# Fitting an antibody to a Bacteroidota sorting domain

The surface this antibody covers is a patch of loops and neighbouring strands, mostly polar, with a few leucines and charged side chains mixed in. It belongs to a Bacteroidota protein known as a secretion system C-terminal sorting domain-containing protein. All the structures and binding effects here are computed rather than measured, so they may be mistaken.

The target sequence: MKQAIILSFLTLLLYVNVQAQDATNAVKVFPNPATNVVNIIGLLNTSTAQITIRDINGNQVLHHQWRIKNNALNIPISNLKKGIYLISIRSDLQTIQRKFYKQ

The starting antibody, an Fv with heavy and light variable domains: VH: QVQLVQSGAEVKKPGASVKVSCKASGYTFTDRNIHWVRQAPGQGLEWMGRIAPEDGDTKYAPRLQDRVTMTRDTSTSTVYMELSSLRSEDTAVYYCASFMVPDDYWGQGTTVTVSS VL: DVVMTQSPLSLPVTLGQPASISCKSSQSLLQSNGNLVLNWFQQRPGQSPRRLIYQLSIRSPGVPDRFSGSGSGTDFTLKISRVEAEDVGVYYCLQRSDYLTLFGQGTRLEIK

Residues are numbered sequentially along each chain. Antibody residues are labelled heavy-chain or light-chain, and all others belong to the target. Each mutant is made from, and compared with, the best design so far, which we call the working design.

1. The heavy-chain D31E swap modifies CDR-H1, and predicted affinity rises. Both aspartate and glutamate rest against the target's Gln50 and share a backbone hydrogen bond with it. The side chain grows by one carbon and keeps its charge, but the unchanged contacts do not explain the gain. D31E joins the working design.

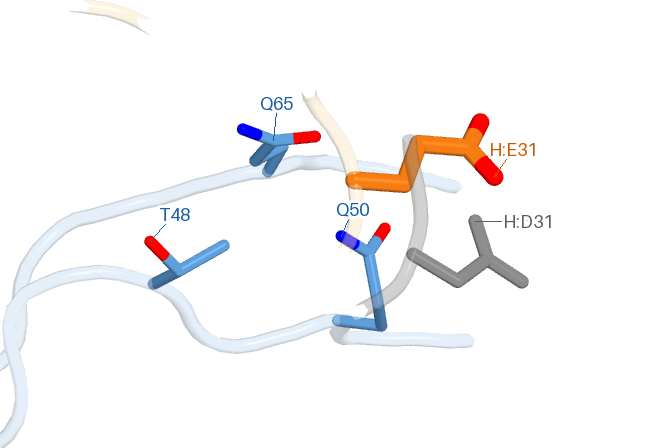
Heavy-chain D31E near Thr48, Gln50 and Gln65, with the old side chain in gray, the new one in orange and target residues in blue. Throughout, dashed lines are the polar contacts of just the one model drawn; a bond that most other predictions lack is treated as absent in the text.

2. With light-chain R96A, the modelled interface is likely better than the working design's. In CDR-L3, the arginine hydrogen-bonds to the backbone of the target's Asp92 and leans on Leu93, whereas alanine only grazes Leu93. Meanwhile, heavy-chain His35 now packs against Asp92. Removing a long, flexible side chain may let the antibody settle more comfortably around this loop. R96A is kept.

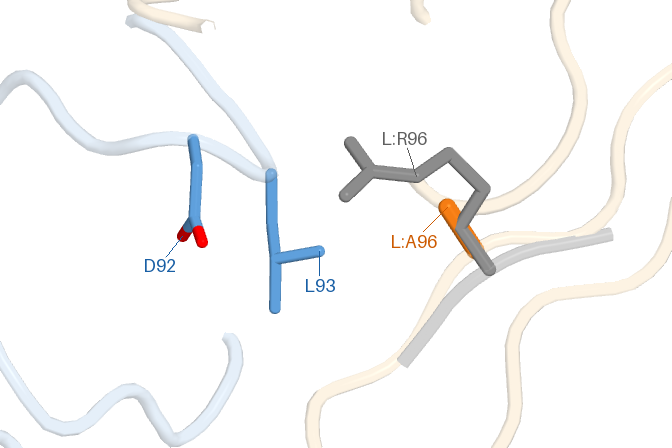
Light-chain R96A beside the target's Asp92 and Leu93.

3. If heavy-chain M100L and V101P are made together, predicted binding is far poorer. In CDR-H3, leucine preserves methionine's contacts with the target's Arg90 and Ser91. Proline, however, loses valine's backbone-to-backbone hydrogen bond to Ser91 and its packing on Leu93 and Gln94, while adding a backbone hydrogen bond with Thr95. Several other contacts vanish, including the salt bridge from heavy-chain Asp55 to Arg67. Proline looks the likelier cause, though this pair cannot prove it, and both swaps are dropped.

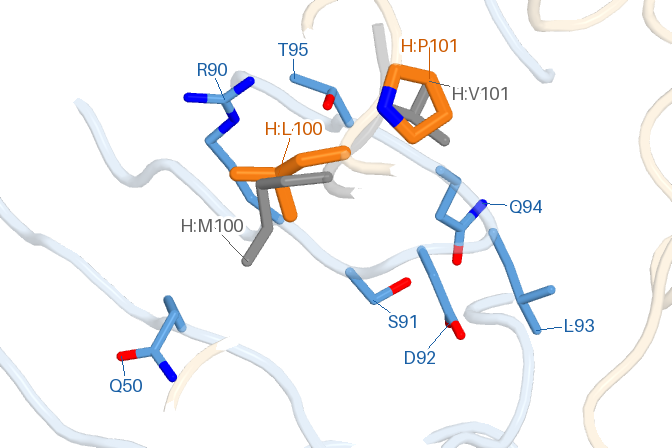
Heavy-chain M100L and V101P with the target's Gln50 and the stretch from Arg90 to Thr95.

4. In the light-chain D98E mutant, the predicted interaction is about as strong as before. Aspartate lies against the target's Asn45, and the longer glutamate also reaches Thr46 and forms a salt bridge with Arg67. Heavy-chain His35 loses its packing on Asp92, which might offset that gain. The working design keeps its aspartate.

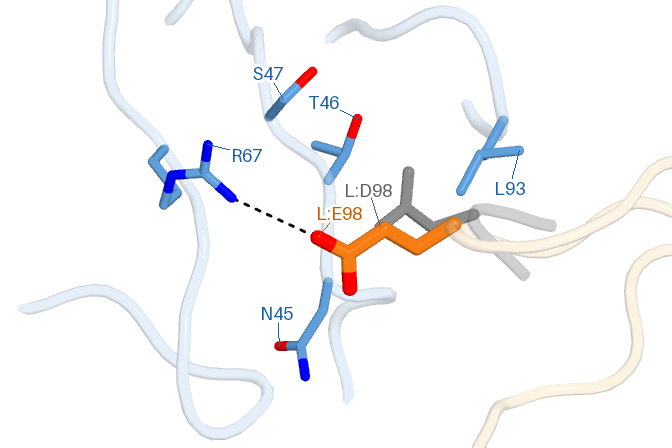
Light-chain D98E near the target's Asn45, Thr46, Ser47, Arg67 and Leu93.

5. The short version for heavy-chain M100H: likely much worse binding. Methionine packs against the target's Arg90 and Ser91, with a backbone hydrogen bond to Arg90. With histidine, the antibody cannot be placed reliably, so there are no new contacts to read. A polar ring may be a poor substitute for a greasy side chain here, and the swap is dropped.

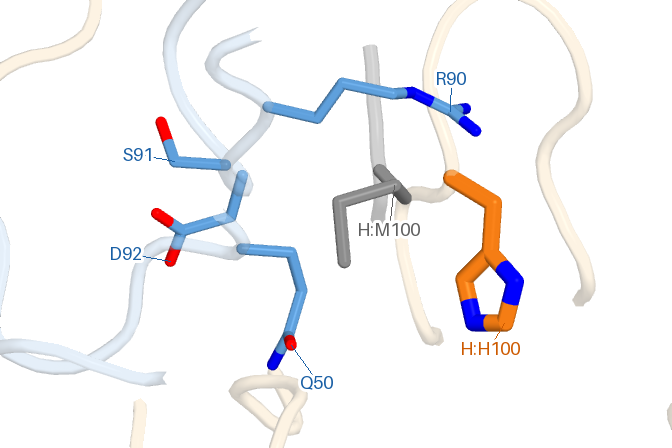
Heavy-chain M100H laid onto the earlier design's pose, near Gln50, Arg90, Ser91 and Asp92.

6. Heavy-chain D55W and M100W bring in two tryptophans, and predicted affinity falls. In CDR-H2, heavy-chain Trp55 only brushes the target's Arg67, and heavy-chain Asp57 takes over the salt bridge. Heavy-chain Trp100 keeps methionine's contacts and adds packing on Gln50, while light-chain Gln55 gains a contact with Thr24. The lost charge or the added bulk could be responsible. Neither swap is kept.

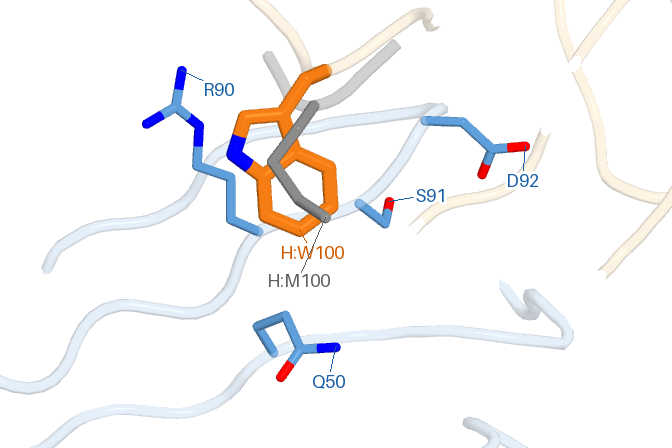
Heavy-chain M100W beside the target's Gln50, Arg90, Ser91 and Asp92.

7. For heavy-chain D55H with light-chain D98L, the modelled interface is likely worse than the working design's. Histidine gives up the salt bridge to the target's Arg67, and heavy-chain Asp57 again steps in. Leucine keeps the contact with Asn45 and adds Thr46. Removing two acidic groups within reach of an arginine may be costly, but their effects cannot be separated. Both are left behind.

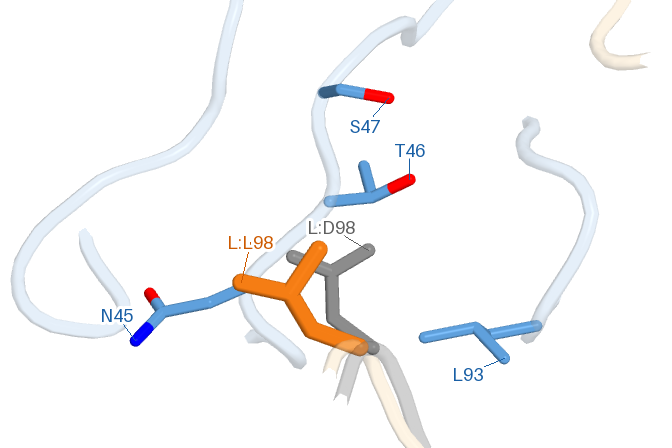
Light-chain D98L near the target's Asn45, Thr46, Ser47 and Leu93.

8. If heavy-chain V101P is made alone, binding is predicted to be far poorer. Valine pairs its backbone with the target's Ser91 and packs along Asp92, Leu93 and Gln94. With proline, the antibody sits in a different pose, and this position contacts only Leu93. Proline has no amide hydrogen to donate and restricts the backbone, which plausibly breaks the pairing. This swap alone could account for the loss in mutant 3, and valine stays.

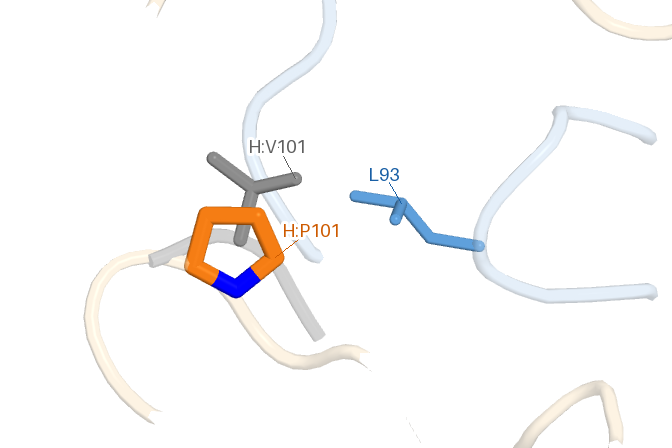
Heavy-chain V101P near the target's Leu93, with the old binder laid onto the new pose.

9. In the mutant with heavy-chain N33Y and light-chain V37L, the predicted interaction is greatly weakened. The small asparagine hydrogen-bonds to the target's Ser47, Thr48 and Asp92, tying two loops together. Tyrosine bonds to Thr46 and Ser47 but merely packs on Thr48 and Asp92. Leucine rests on Leu44 just as valine does. The disrupted polar network is the more apparent suspect, though neither swap is tested alone, and neither is kept.

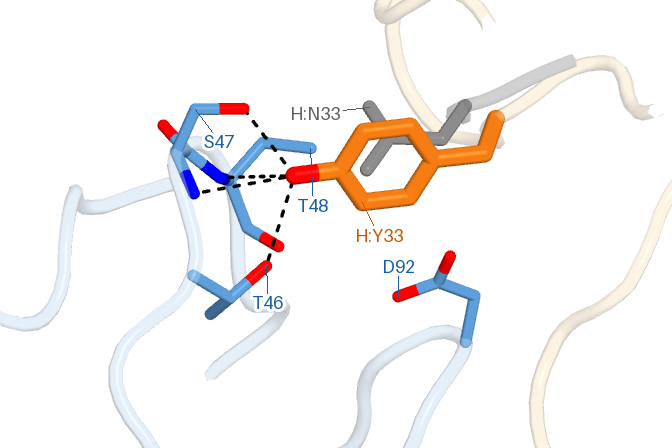
Heavy-chain N33Y among the target's Thr46, Ser47, Thr48 and Asp92.

10. The short version for heavy-chain D55E with P102T: likely much worse binding. Glutamate preserves the salt bridge to the target's Arg67, and threonine packs on Thr95, which proline hardly reaches. But heavy-chain Met100 loses its backbone hydrogen bond to Arg90, heavy-chain His35 and Val101 stop packing on Asp92, and that valine picks up Thr95. The original proline may hold CDR-H3 in shape, although the glutamate could contribute to the loss. Both swaps are dropped.

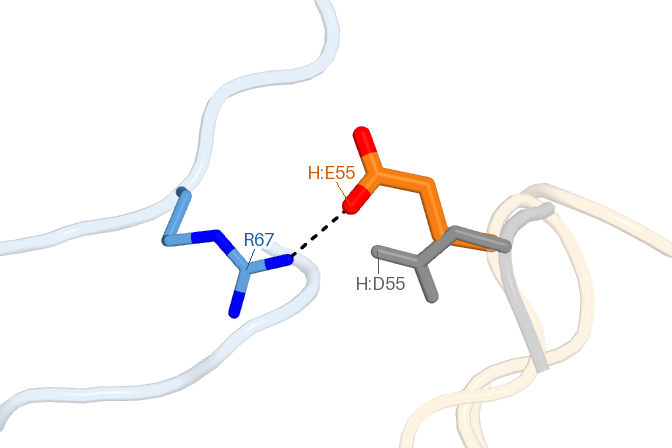
Heavy-chain D55E beside the target's Arg67.

11. Heavy-chain T30S trims a methyl group from CDR-H1, and predicted affinity holds steady. Threonine and serine make the same backbone hydrogen bond with the target's Gln65, so the methyl seems to add little. The working design is unchanged.

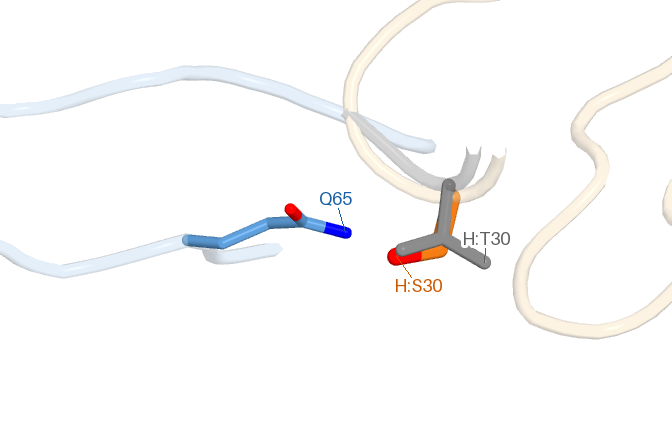
Heavy-chain T30S beside the target's Gln65.

12. With heavy-chain F99M and light-chain N33Y, the modelled interface is likely better than the working design's. Methionine packs on the target's Asp92, as phenylalanine does. In CDR-L1, tyrosine trades asparagine's hydrogen bond to the Gly42 backbone for packing on Leu44 and Asn71, plus a hydrogen bond to Asn71. A ring with a polar tip suits such a mixed surface, but the credit cannot be assigned to either swap alone. Both join the working design.

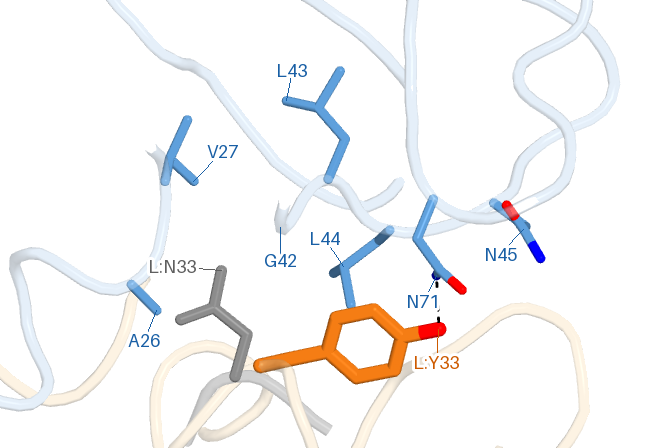
Light-chain N33Y among target residues including Gly42, Leu44, Asn45 and Asn71.

13. If heavy-chain M100F is made, binding is likely to be comparable. In the current working design, methionine packs on the target's Gln50, Arg90 and Ser91 and has a backbone hydrogen bond with Arg90. Phenylalanine reproduces all of this. Set beside the earlier histidine, it suggests that polarity matters more here than the presence of a ring. Methionine stays.

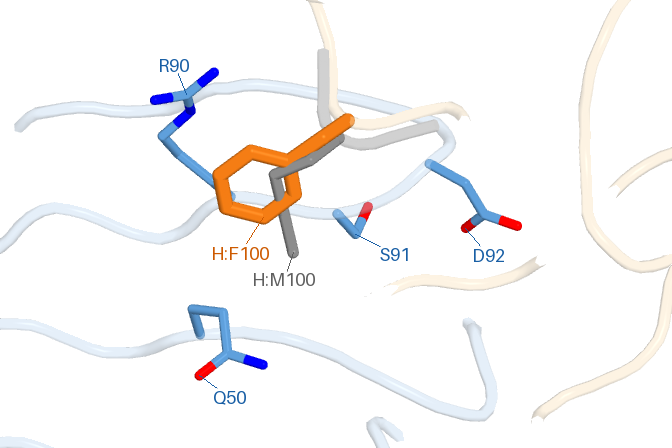
Heavy-chain M100F beside the target's Gln50, Arg90, Ser91 and Asp92.

14. When heavy-chain V101P is made in the updated working design, the predicted interaction is weakened. Proline keeps contacts with the target's Arg90, Asp92 and Leu93 and adds a backbone hydrogen bond with Thr95, but loses the Ser91 pairing and the packing on Gln94. Heavy-chain Met99 also lets go of Asp92 and light-chain Tyr54 of Thr95, while light-chain Asp98 gains Thr46. The penalty is milder than before, but the same missing backbone bond offers an explanation. Valine is retained.

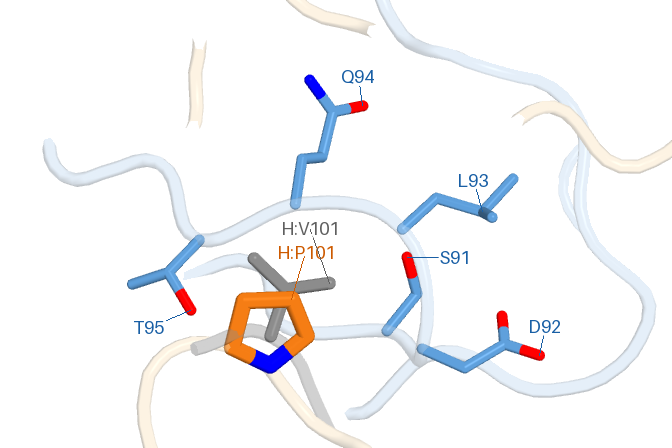
Heavy-chain V101P along the target's Ser91 to Thr95.

15. The short version for heavy-chain M99Y: likely worse binding. Both side chains pack on the target's Asp92, so the contacts leave the drop unexplained. Tyrosine's rigid ring and hydroxyl may be harder to fit there, and the swap is dropped.

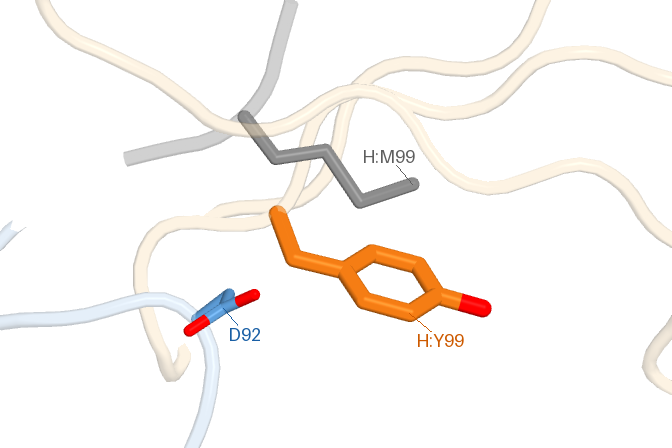
Heavy-chain M99Y beside the target's Asp92.

16. Light-chain S32A and D98G shrink two side chains, and predicted affinity stays about level. Serine only skims the target's Ala26, and alanine makes no consistent contact. Glycine gives up aspartate's packing on Asn45, just brushing it and Leu93. Neither original side chain appears essential, but with no gain the pair is not adopted.

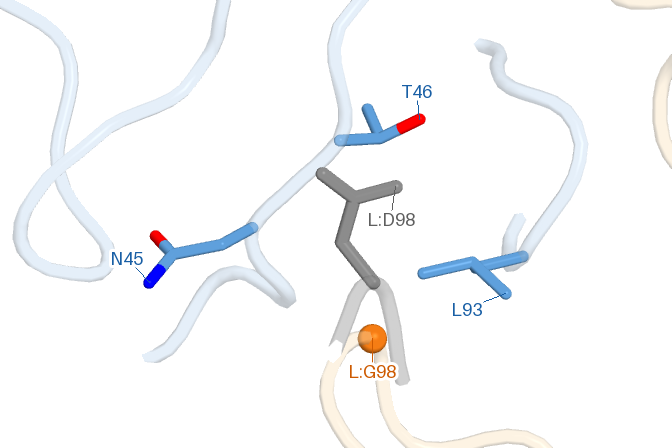
Light-chain D98G near the target's Asn45, Thr46 and Leu93.

The best design overall is mutant 12, which carries heavy-chain D31E and F99M with light-chain N33Y and R96A. It is predicted to bind far better than the starting antibody, and its interface is modelled with confidence.

Its sequence: VH: QVQLVQSGAEVKKPGASVKVSCKASGYTFTERNIHWVRQAPGQGLEWMGRIAPEDGDTKYAPRLQDRVTMTRDTSTSTVYMELSSLRSEDTAVYYCASMMVPDDYWGQGTTVTVSS VL: DVVMTQSPLSLPVTLGQPASISCKSSQSLLQSYGNLVLNWFQQRPGQSPRRLIYQLSIRSPGVPDRFSGSGSGTDFTLKISRVEAEDVGVYYCLQASDYLTLFGQGTRLEIK

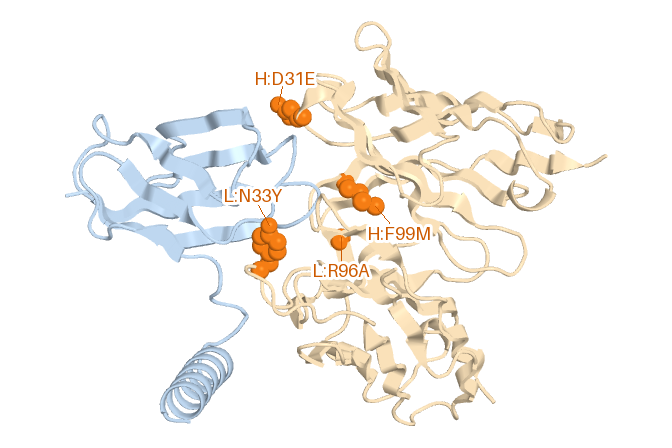
The whole final complex, with the target in pale blue, the binder in pale orange and the side chains that differ from the start as orange spheres.

So what does this target want? The predictions favor a close fit along its stretch from Arg90 to Thr95. Heavy-chain Val101 supplies backbone pairing with Ser91 and nonpolar packing, while heavy-chain position 100 suits methionine or phenylalanine. Around Asp92, the favored arrangement has hydrogen bonds from heavy-chain Asn33 and His35, a flexible methionine at heavy-chain 99 and a small alanine at light-chain 96.

Farther out, the best model pairs heavy-chain Asp55 and Asp103 with Arg67 and Arg90, and sets light-chain Tyr33 against Leu44 and Asn71. Glutamate is preferred to aspartate at heavy-chain 31, while heavy-chain 30 and light-chain 98 tolerate some variation.

In the heavy chain, the predictions argue against proline at 101, histidine at 100 and tyrosine at 99. More tentatively, since the evidence comes from paired swaps, they discourage replacing heavy-chain Asn33, Asp55 or Pro102.